# Editing a nanobody against a DUF6538 domain-containing protein

Target, a DUF6538 domain-containing protein from Sphingomonadaceae: MLKMRLMTHVRRSSDGGFEVRIVVPPDLQSTVGKANLTKRLGRLSMLEANRRAAPVICHFQRVLEQARAGCDDVGPPAQTALPMSRGQT

Starting nanobody: EVQLVESGGGLVQAGGSLRLSCAASGFTFSRGTSTWYRQAPGKEREWVAAINTGGIINYADSVKGRFTISRDNSKNTVYLQMNSLKPEDTAVYYCNVAERLAEYTFRHYWGQGTQVTVSS

Predicted structure:
């Protein structure tokens, strides 16, 4: 038997509802333009709050990943030298 | 074509100073977030400092008070002034620009890096 818990990044808001809140890491705050990514979920049961939070958390994490300079190789630039690129429309 | 070129690296004694430059062609720095990264041999890339389009600046804790990032729009150049250098600052320093293409979509550009070596 497991006790129900709020998911990571889900918190109660001051109005008695729930919200998703993810702290933007300092290295990304300039790029994202915010210190936090937040979304209010409203007054819901804990189960419903967790359920509705999941896609929001995923979306915010994708925002952070796209903002992050995700180059594993910081040396010479990656090349797109495929001679027959067809994606140029 | 966007190109970023870093310069200003070199060998310096501990306690010394260097100023790195990142010059852009094909892109205007005022339209993107500029970030300095560094990578020492055998270590992961480390974020150092960033300046966004609105002039908001953030620093890594390890460099606060010693390093200063700035932008000169008339020269289309971003700088990293590095003071009170320590041997631990030895790394290749890279310039990155993040261009916002949509609300949550970014394109990144990288320079080739400039070596900084701090001797004790």
């Amino acid at each position: 038997m497991l006790k129900m818990r709020l998911m990571t990044h889900v918190r109660r808001s001051s109005d008695g509802g729930f919200e998703v809140r993810i702290v933007v890491p300092p290295d990304l705050q300039s790029t994202v333009g915010k210190a936090n990514l937040t979304k209010r979920l409203g007054r819901l049961s804990m189960l419903e709050a967790n359920r509705r939070a999941a896609p929001v958390i995923c979306h915010f994490q994708r925002v952070l990943e796209q903002a992050r300079a995700g180059c594993d190789d910081v040396g010479p630039p990656a090349q797109t030298a495929l001679p027959m690129s067809r994606g140029q429309t | 074509e966007v190109q970023l070129v870093e310069s200003g690296g070199g060998l310096v004694q501990a306690g010394g100073s260097l100023r790195l430059s990142c010059a852009a062609s094909g892109f205007t720095f005022s339209r993107g977030t500029s970030t300095w990264y560094r990578q020492a041999p055998g270590k992961e890339r480390e974020w150092v400092a960033a300046i966004n389009t609105g002039g908001i600046i953030n620093y890594a804790d390890s460099v606060k008070g010693r390093f200063t990032i700035s932008r000169d729009n008339s020269k289309n150049t971003v700088y990293l002034q590095m003071n009170s250098l320590k041997p631990e600052d030895t790394a290749v320093y890279y310039c990155n620009v993040a261009e916002r293409l949509a609300e949550y979509t970014f394109r990144h550009y990288w320079g080739q890096g400039t070596q900084v070596t701090v001797s004790s």

The site spans two stretches of the target: a loop and helix from P26 to K34, and a helix from H59 that runs into the loop around A69. The nanobody's CDR1 and CDR2 start against the first stretch, while CDR3 and the framework reach both. Numbering is sequential along each chain, with no antibody scheme.

All structures and effects on binding here are computed by a model, not measured in a laboratory. Each step edits the nanobody and is compared with the working design, the best one up to that point.

## Step 1: Y104L

Y104 in CDR3 rests against target V63. With leucine there, predicted binding is about unchanged, and the edit is not kept. L104 touches target H59 and V63, but the nanobody repositions and R100 loses its hydrogen bond to the target T31 backbone. The gain and loss may cancel.

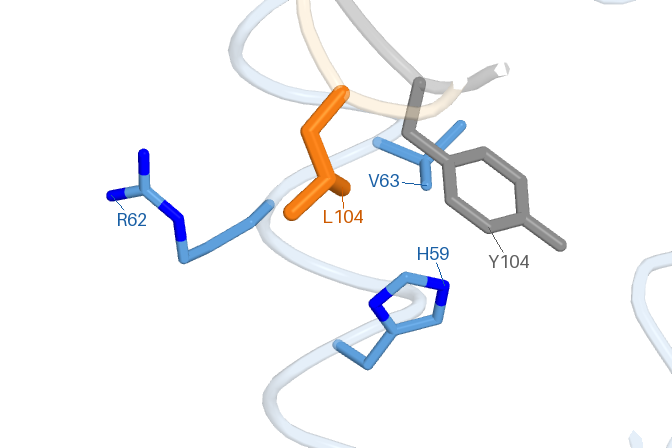
Y104L by target H59, R62 and V63, with the old binder laid onto the new pose (old side chain gray, new orange, target blue). Each close-up shows one of several predicted models, with close polar atoms joined by dashes; the text follows the consensus of the predictions, so the two can differ.

## Step 2: A50R

A50 in CDR2 only grazes target S30. Arginine lowers predicted affinity and is dropped. The model cannot place this variant confidently; a long, charged side chain may not fit where alanine sat.

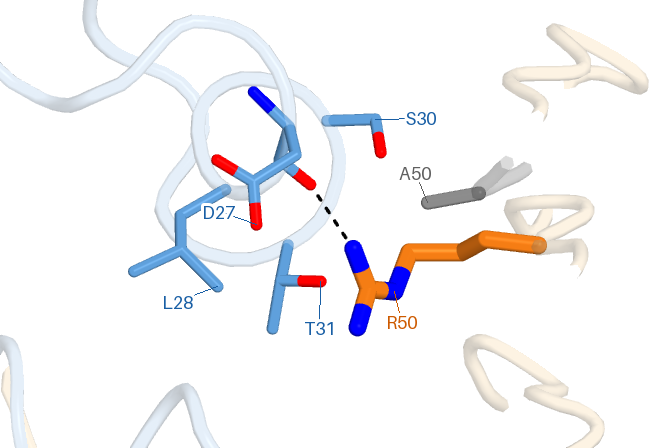
A50R near target D27, L28, S30 and T31.

## Step 3: N96S, Y104S, T105P

In CDR3, N96 brushes target A69, Y104 meets target V63, and T105 brushes target Q66. The variant is far less likely to bind, by the model, and is discarded. No reliable pose emerges. Serine offers little nonpolar surface and proline constrains the loop, but the edits cannot be separated.

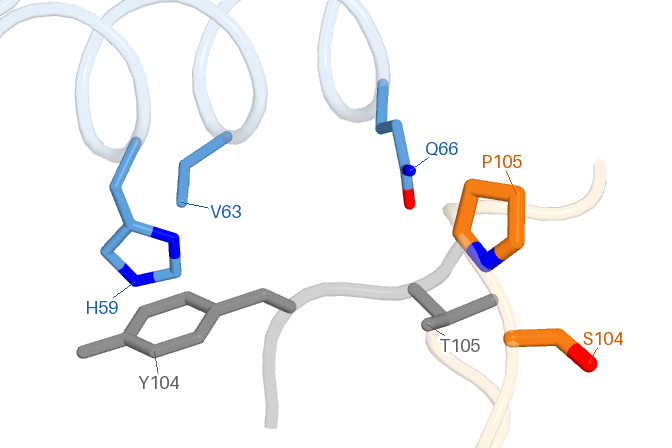
Y104S and T105P by target H59, V63 and Q66, with the variant laid onto the earlier design's pose.

## Step 4: T33S

T33 in CDR1 lies against target S30 and T31 and hydrogen-bonds to the S30 backbone. Serine is predicted to boost binding, and this becomes the working design.

S33 still touches target S30 and now hydrogen-bonds to target T31. The nanobody settles differently: N58 loses its bond to target S30, while I56 comes against target Q29, S30 and G33. Removing the methyl group while keeping a hydroxyl probably lets CDR1 and CDR2 seat better on this helix.

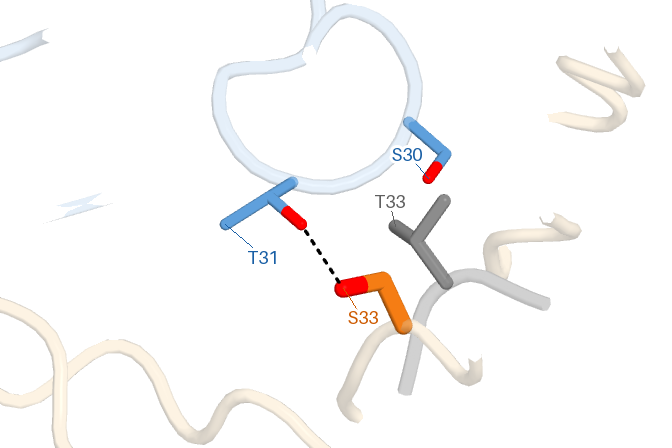
T33S beside target S30 and T31.

## Step 5: I51L, T105H, F106R

I51 in CDR2 and T105 make only glancing contact, with target S30 and Q66 respectively, while F106 in CDR3 lies across target T31, Q66 and A67. Predicted affinity decreases sharply, so none is kept. The model finds no convincing placement. Replacing a ring that bridges both helices with a charge is a plausible cause, though not an isolated one.

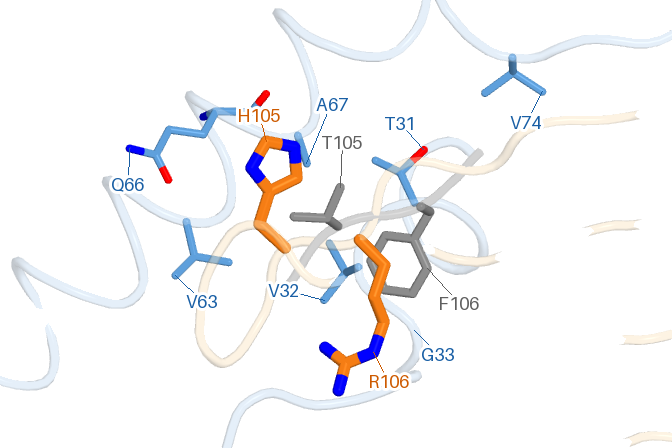
F106R and T105H among target T31, V32, G33, V63, Q66, A67 and V74.

## Step 6: A50S, I51K, Y109R

A50 and I51 both skim target S30, and Y109 in CDR3 has no lasting contact. Predicted binding is improved, and all three edits enter the working design.

S50 hydrogen-bonds to target S30, while K51 and R109 engage the target no more than their predecessors. In the adjusted pose, Y104 bonds to target H59 and framework Y94 reaches target P76. A98 leaves target T31, and R100 and H108 lose bonds to the backbones of target V32 and Q66. The added hydroxyl suits its polar neighbor, but no single edit can claim the gain.

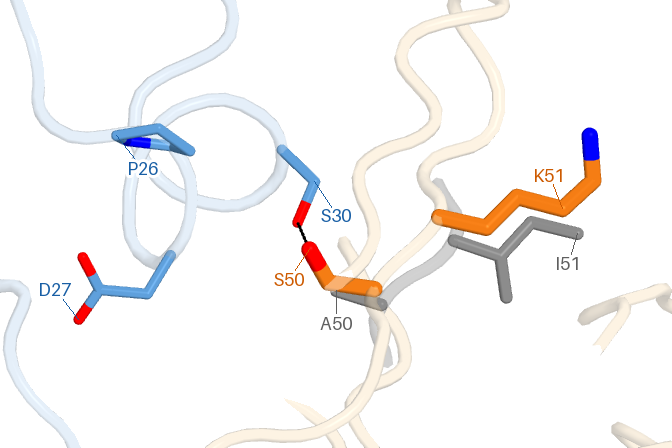
A50S and I51K near target P26, D27 and S30.

## Step 7: K51Y

K51 is at the fringe of target S30. With tyrosine, predicted affinity is lower, so lysine stays. Y51 is equally peripheral, yet the nanobody moves, losing the bonds from S33 to target T31 and S50 to target S30, and Y94's contact with target P76. The ring may disturb CDR2 indirectly.

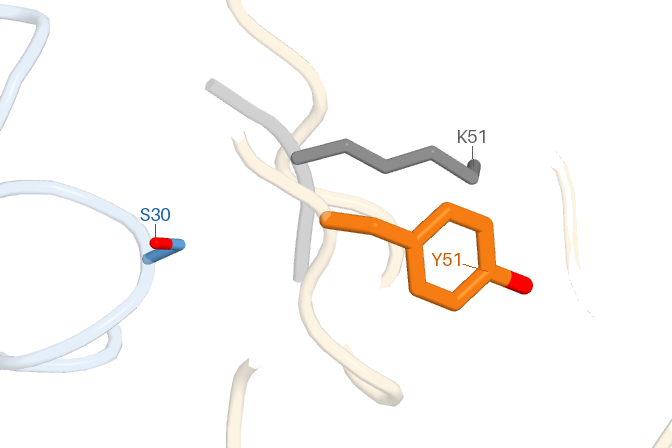
K51Y near target S30.

## Step 8: S33T, K51I, R109Y

S33 bonds to target T31, K51 grazes target S30, and R109 has no consistent partner. Restoring all three starting residues is predicted to diminish binding, and the working design stands.

T33 returns to the target S30 backbone, while I51 and Y109 hold no contact. N58 and R100 regain hydrogen bonds, but S50 loses its own and I56 leaves target Q29 and S30. This largely reverses the rearrangement of step 4, suggesting that threonine contributes.

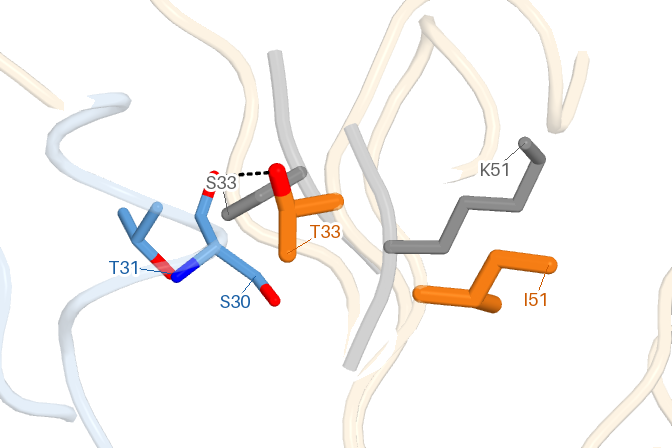
S33T and K51I by target S30 and T31.

## Step 9: Y104L

Y104 now hydrogen-bonds to target H59 and lies along H59, R62 and V63. This time leucine increases predicted affinity, and it joins the working design.

L104 covers the same three residues without the hydrogen bond. R100 regains the target V32 backbone, while H108 loses its bond to the target R68 backbone. A compact nonpolar side chain seems to suit this helix face. The contrast with step 1 suggests that the benefit depends on the pose set by the intervening edits.

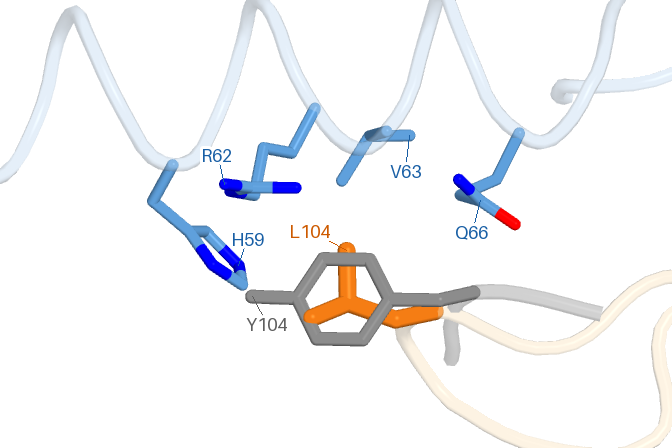
Y104L against target H59, R62, V63 and Q66.

## Step 10: N52S, R100H, L104R

N52 in CDR2 and R100 in CDR3 bond to the backbones of target S30 and V32 respectively, and L104 covers target H59, R62 and V63. Predicted binding is greatly reduced, and the set is rejected.

S52 touches target S30 without bonding, H100 holds no contact, and R104 bonds to target H59 but leaves R62. As the nanobody moves, R45 loses the target A69 backbone and N58 loses target Q29. The shorter side chains at 52 and 100 probably cannot reach their backbone partners, though each edit's share is unknown.

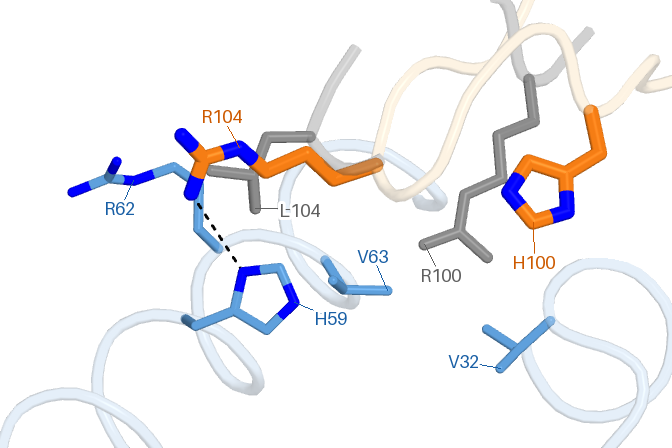
L104R and R100H by target V32, H59, R62 and V63.

## Step 11: N52R, A98R, F106R

N52 bonds to the target S30 backbone, A98 in CDR3 skims target T31, and F106 spans target T31, Q66 and A67. With three arginines, predicted affinity is much lower, and the variant is set aside. Its placement is too uncertain to read contacts from; crowding and concentrated positive charge are both possible causes.

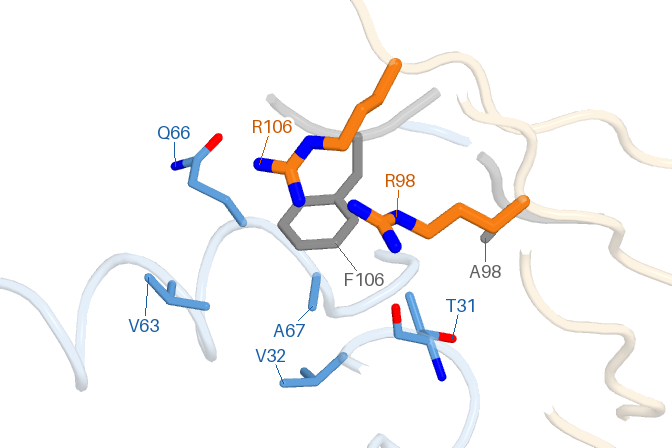
F106R and A98R by target T31, V32, V63, Q66 and A67, with the variant laid onto the earlier design's pose.

## Step 12: K51T

K51 still only brushes target S30. Threonine leaves predicted binding essentially unchanged and is not adopted. T51 is just as marginal. F106 gains target V63, while I56 loses target K34 and N58 loses its bonds to target P26 and Q29. Lysine's charge appears dispensable here.

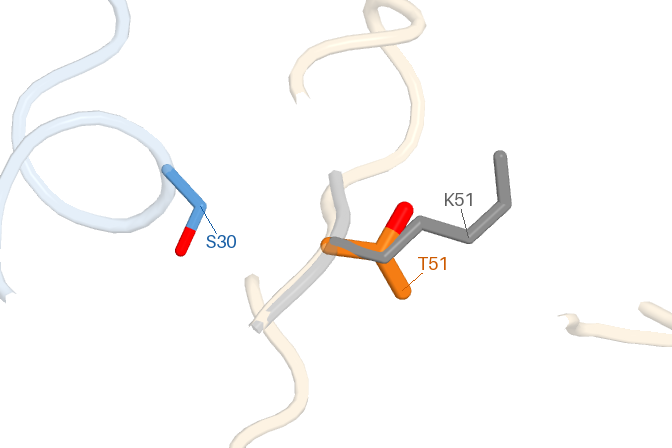
K51T near target S30.

## Step 13: L104W

L104 sits on target H59, R62 and V63. The tryptophan variant is less likely to bind, by the model, so leucine remains. W104 keeps target H59 and V63 and trades R62 for L37. R100 gains a bond to the target T31 backbone, but neighboring E103 loses its hold on target H59. The large ring probably crowds this part of CDR3.

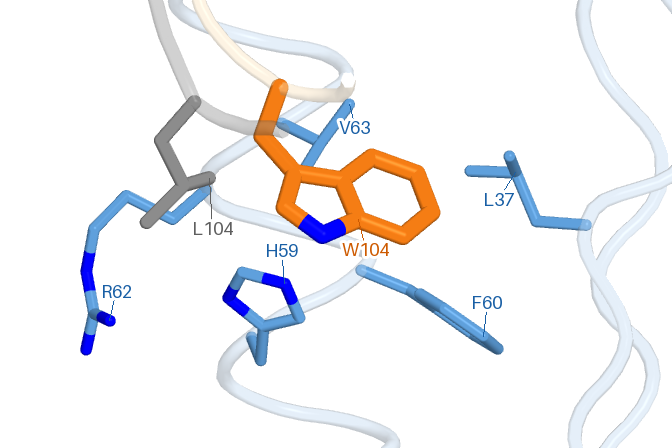
L104W among target L37, H59, F60, R62 and V63.

## Step 14: S50A

S50 hydrogen-bonds to target S30. Predicted affinity is about level with alanine, and the working design keeps serine. A50 hardly reaches target S30, and R45 loses its bond to the target A69 backbone. Given step 2, small size seems to matter more here than the hydroxyl.

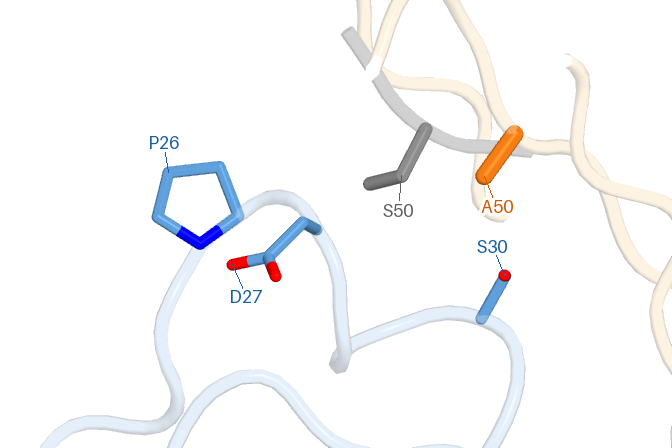
S50A near target P26, D27 and S30.

## Step 15: S33T, S50A, L104Y

S33 bonds to target S30 and T31, S50 bonds to target S30, and L104 covers target H59, R62 and V63. Reverting all three is predicted to diminish binding greatly, and the variant is dropped.

T33 bonds to the target S30 backbone, A50 makes no bond, and Y104 misses target R62. In the altered pose, I56, N58 and R100 gain hydrogen bonds around target S30 and T31, but contacts with target P26, K34 and A69 are lost. Since S50A alone was neutral, the other two edits are likelier causes.

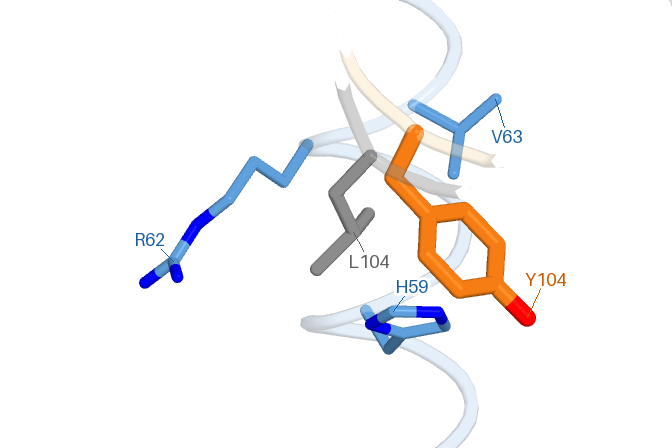
L104Y by target H59, R62 and V63.

## Step 16: S33T

S33 hydrogen-bonds to both target S30 and T31. With threonine as the only edit, predicted affinity decreases, and serine is retained. T33 touches both but bonds only to the S30 backbone. S50 loses its bond to target S30, I56 leaves target K34, and N58 loses its bond to the target P26 backbone. As in step 4, the methyl group seems to hinder the seating of CDR2.

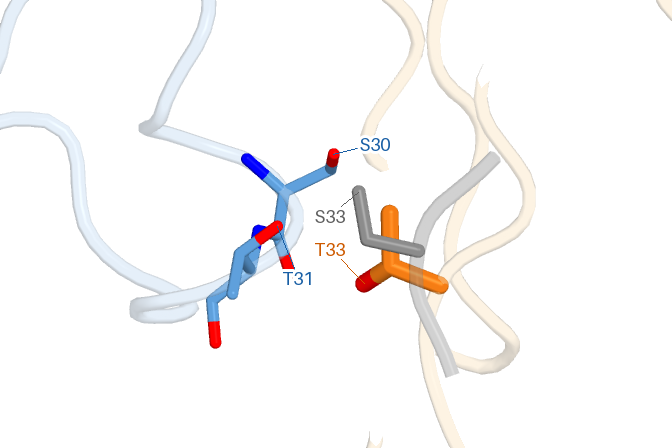
S33T beside target S30 and T31.

## Step 17: S33T, K51I, L104Y

S33 bonds to target S30 and T31, K51 grazes target S30, and L104 rests on target H59, R62 and V63. This combination is much less likely to bind, by the model, and is not kept.

T33 again bonds to the target S30 backbone, and I51 has no stable contact. In the new pose, Y104 trades target H59 and R62 for K34 and L37. I56, N58 and H108 gain hydrogen bonds, but S50 loses its own and I56 no longer nestles against target Q29 and S30. Extra hydrogen bonds apparently do not offset the poorer fit.

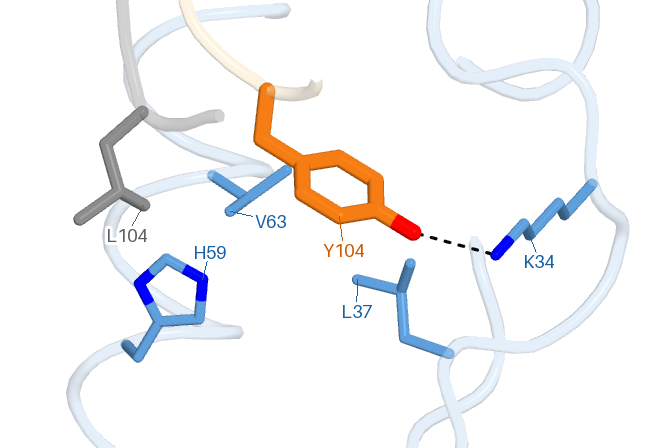
L104Y by target K34, L37, H59 and V63, with the old binder laid onto the new pose.

## Step 18: I56K

I56 in CDR2 lies across target Q29, S30, G33 and K34. Lysine strongly reduces predicted binding and is rejected. K56 only skims target S30, and S50, N52 and R45 all lose hydrogen bonds to the target. The branched nonpolar side chain probably steadies CDR2, whereas a flexible lysine covers the patch poorly and may be repelled by target K34.

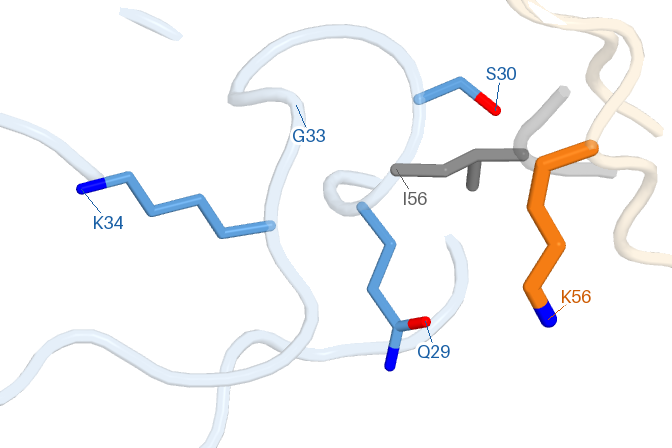
I56K by target Q29, S30, G33 and K34.

## The final design

The best design comes from step 9 and carries T33S, A50S, I51K, Y104L and Y109R. Its predicted affinity is far higher than the starting nanobody's, and the modelled interface is moderately confident.

Final sequence: EVQLVESGGGLVQAGGSLRLSCAASGFTFSRGSSTWYRQAPGKEREWVASKNTGGIINYADSVKGRFTISRDNSKNTVYLQMNSLKPEDTAVYYCNVAERLAELTFRHRWGQGTQVTVSS

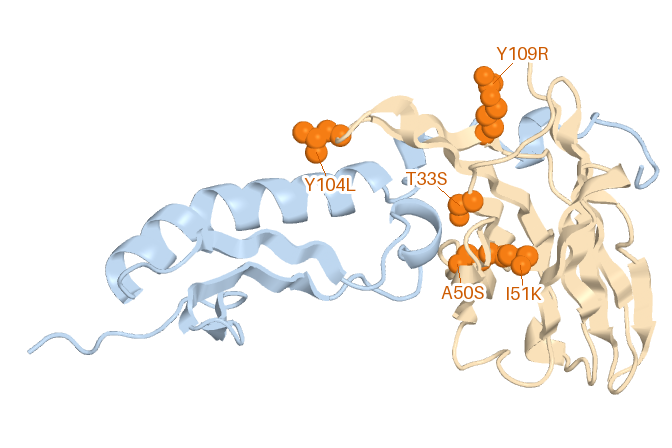
The final complex, with the target pale blue, the binder pale orange and side chains that differ from the start as orange spheres.

## What this target wants

Around target S30 and T31, the predictions favor small side chains: serine over threonine at binder position 33, and serine or alanine at 50. They favor nonpolar isoleucine at 56, over target Q29, S30, G33 and K34. On target H59, R62 and V63, they favor leucine at 104 over tryptophan, and over tyrosine once the other edits are in place.

Binder F106 bridges the two helices, and N52 and R100 bond to the target backbone. These look worth keeping, though they were changed only in groups. Untested binder residues complete the modelled interface: W47 and N58 near target P26, E103 at target H59, and R45, H108 and W110 around target A69.

The predictions argue against arginine at binder position 50, lysine at 56, and tyrosine at 51, where lysine and threonine serve about equally. Every variant with arginine at 106 also fares poorly. Overall, the model appears to reward a close fit on both helices more than added bulk or extra hydrogen bonds.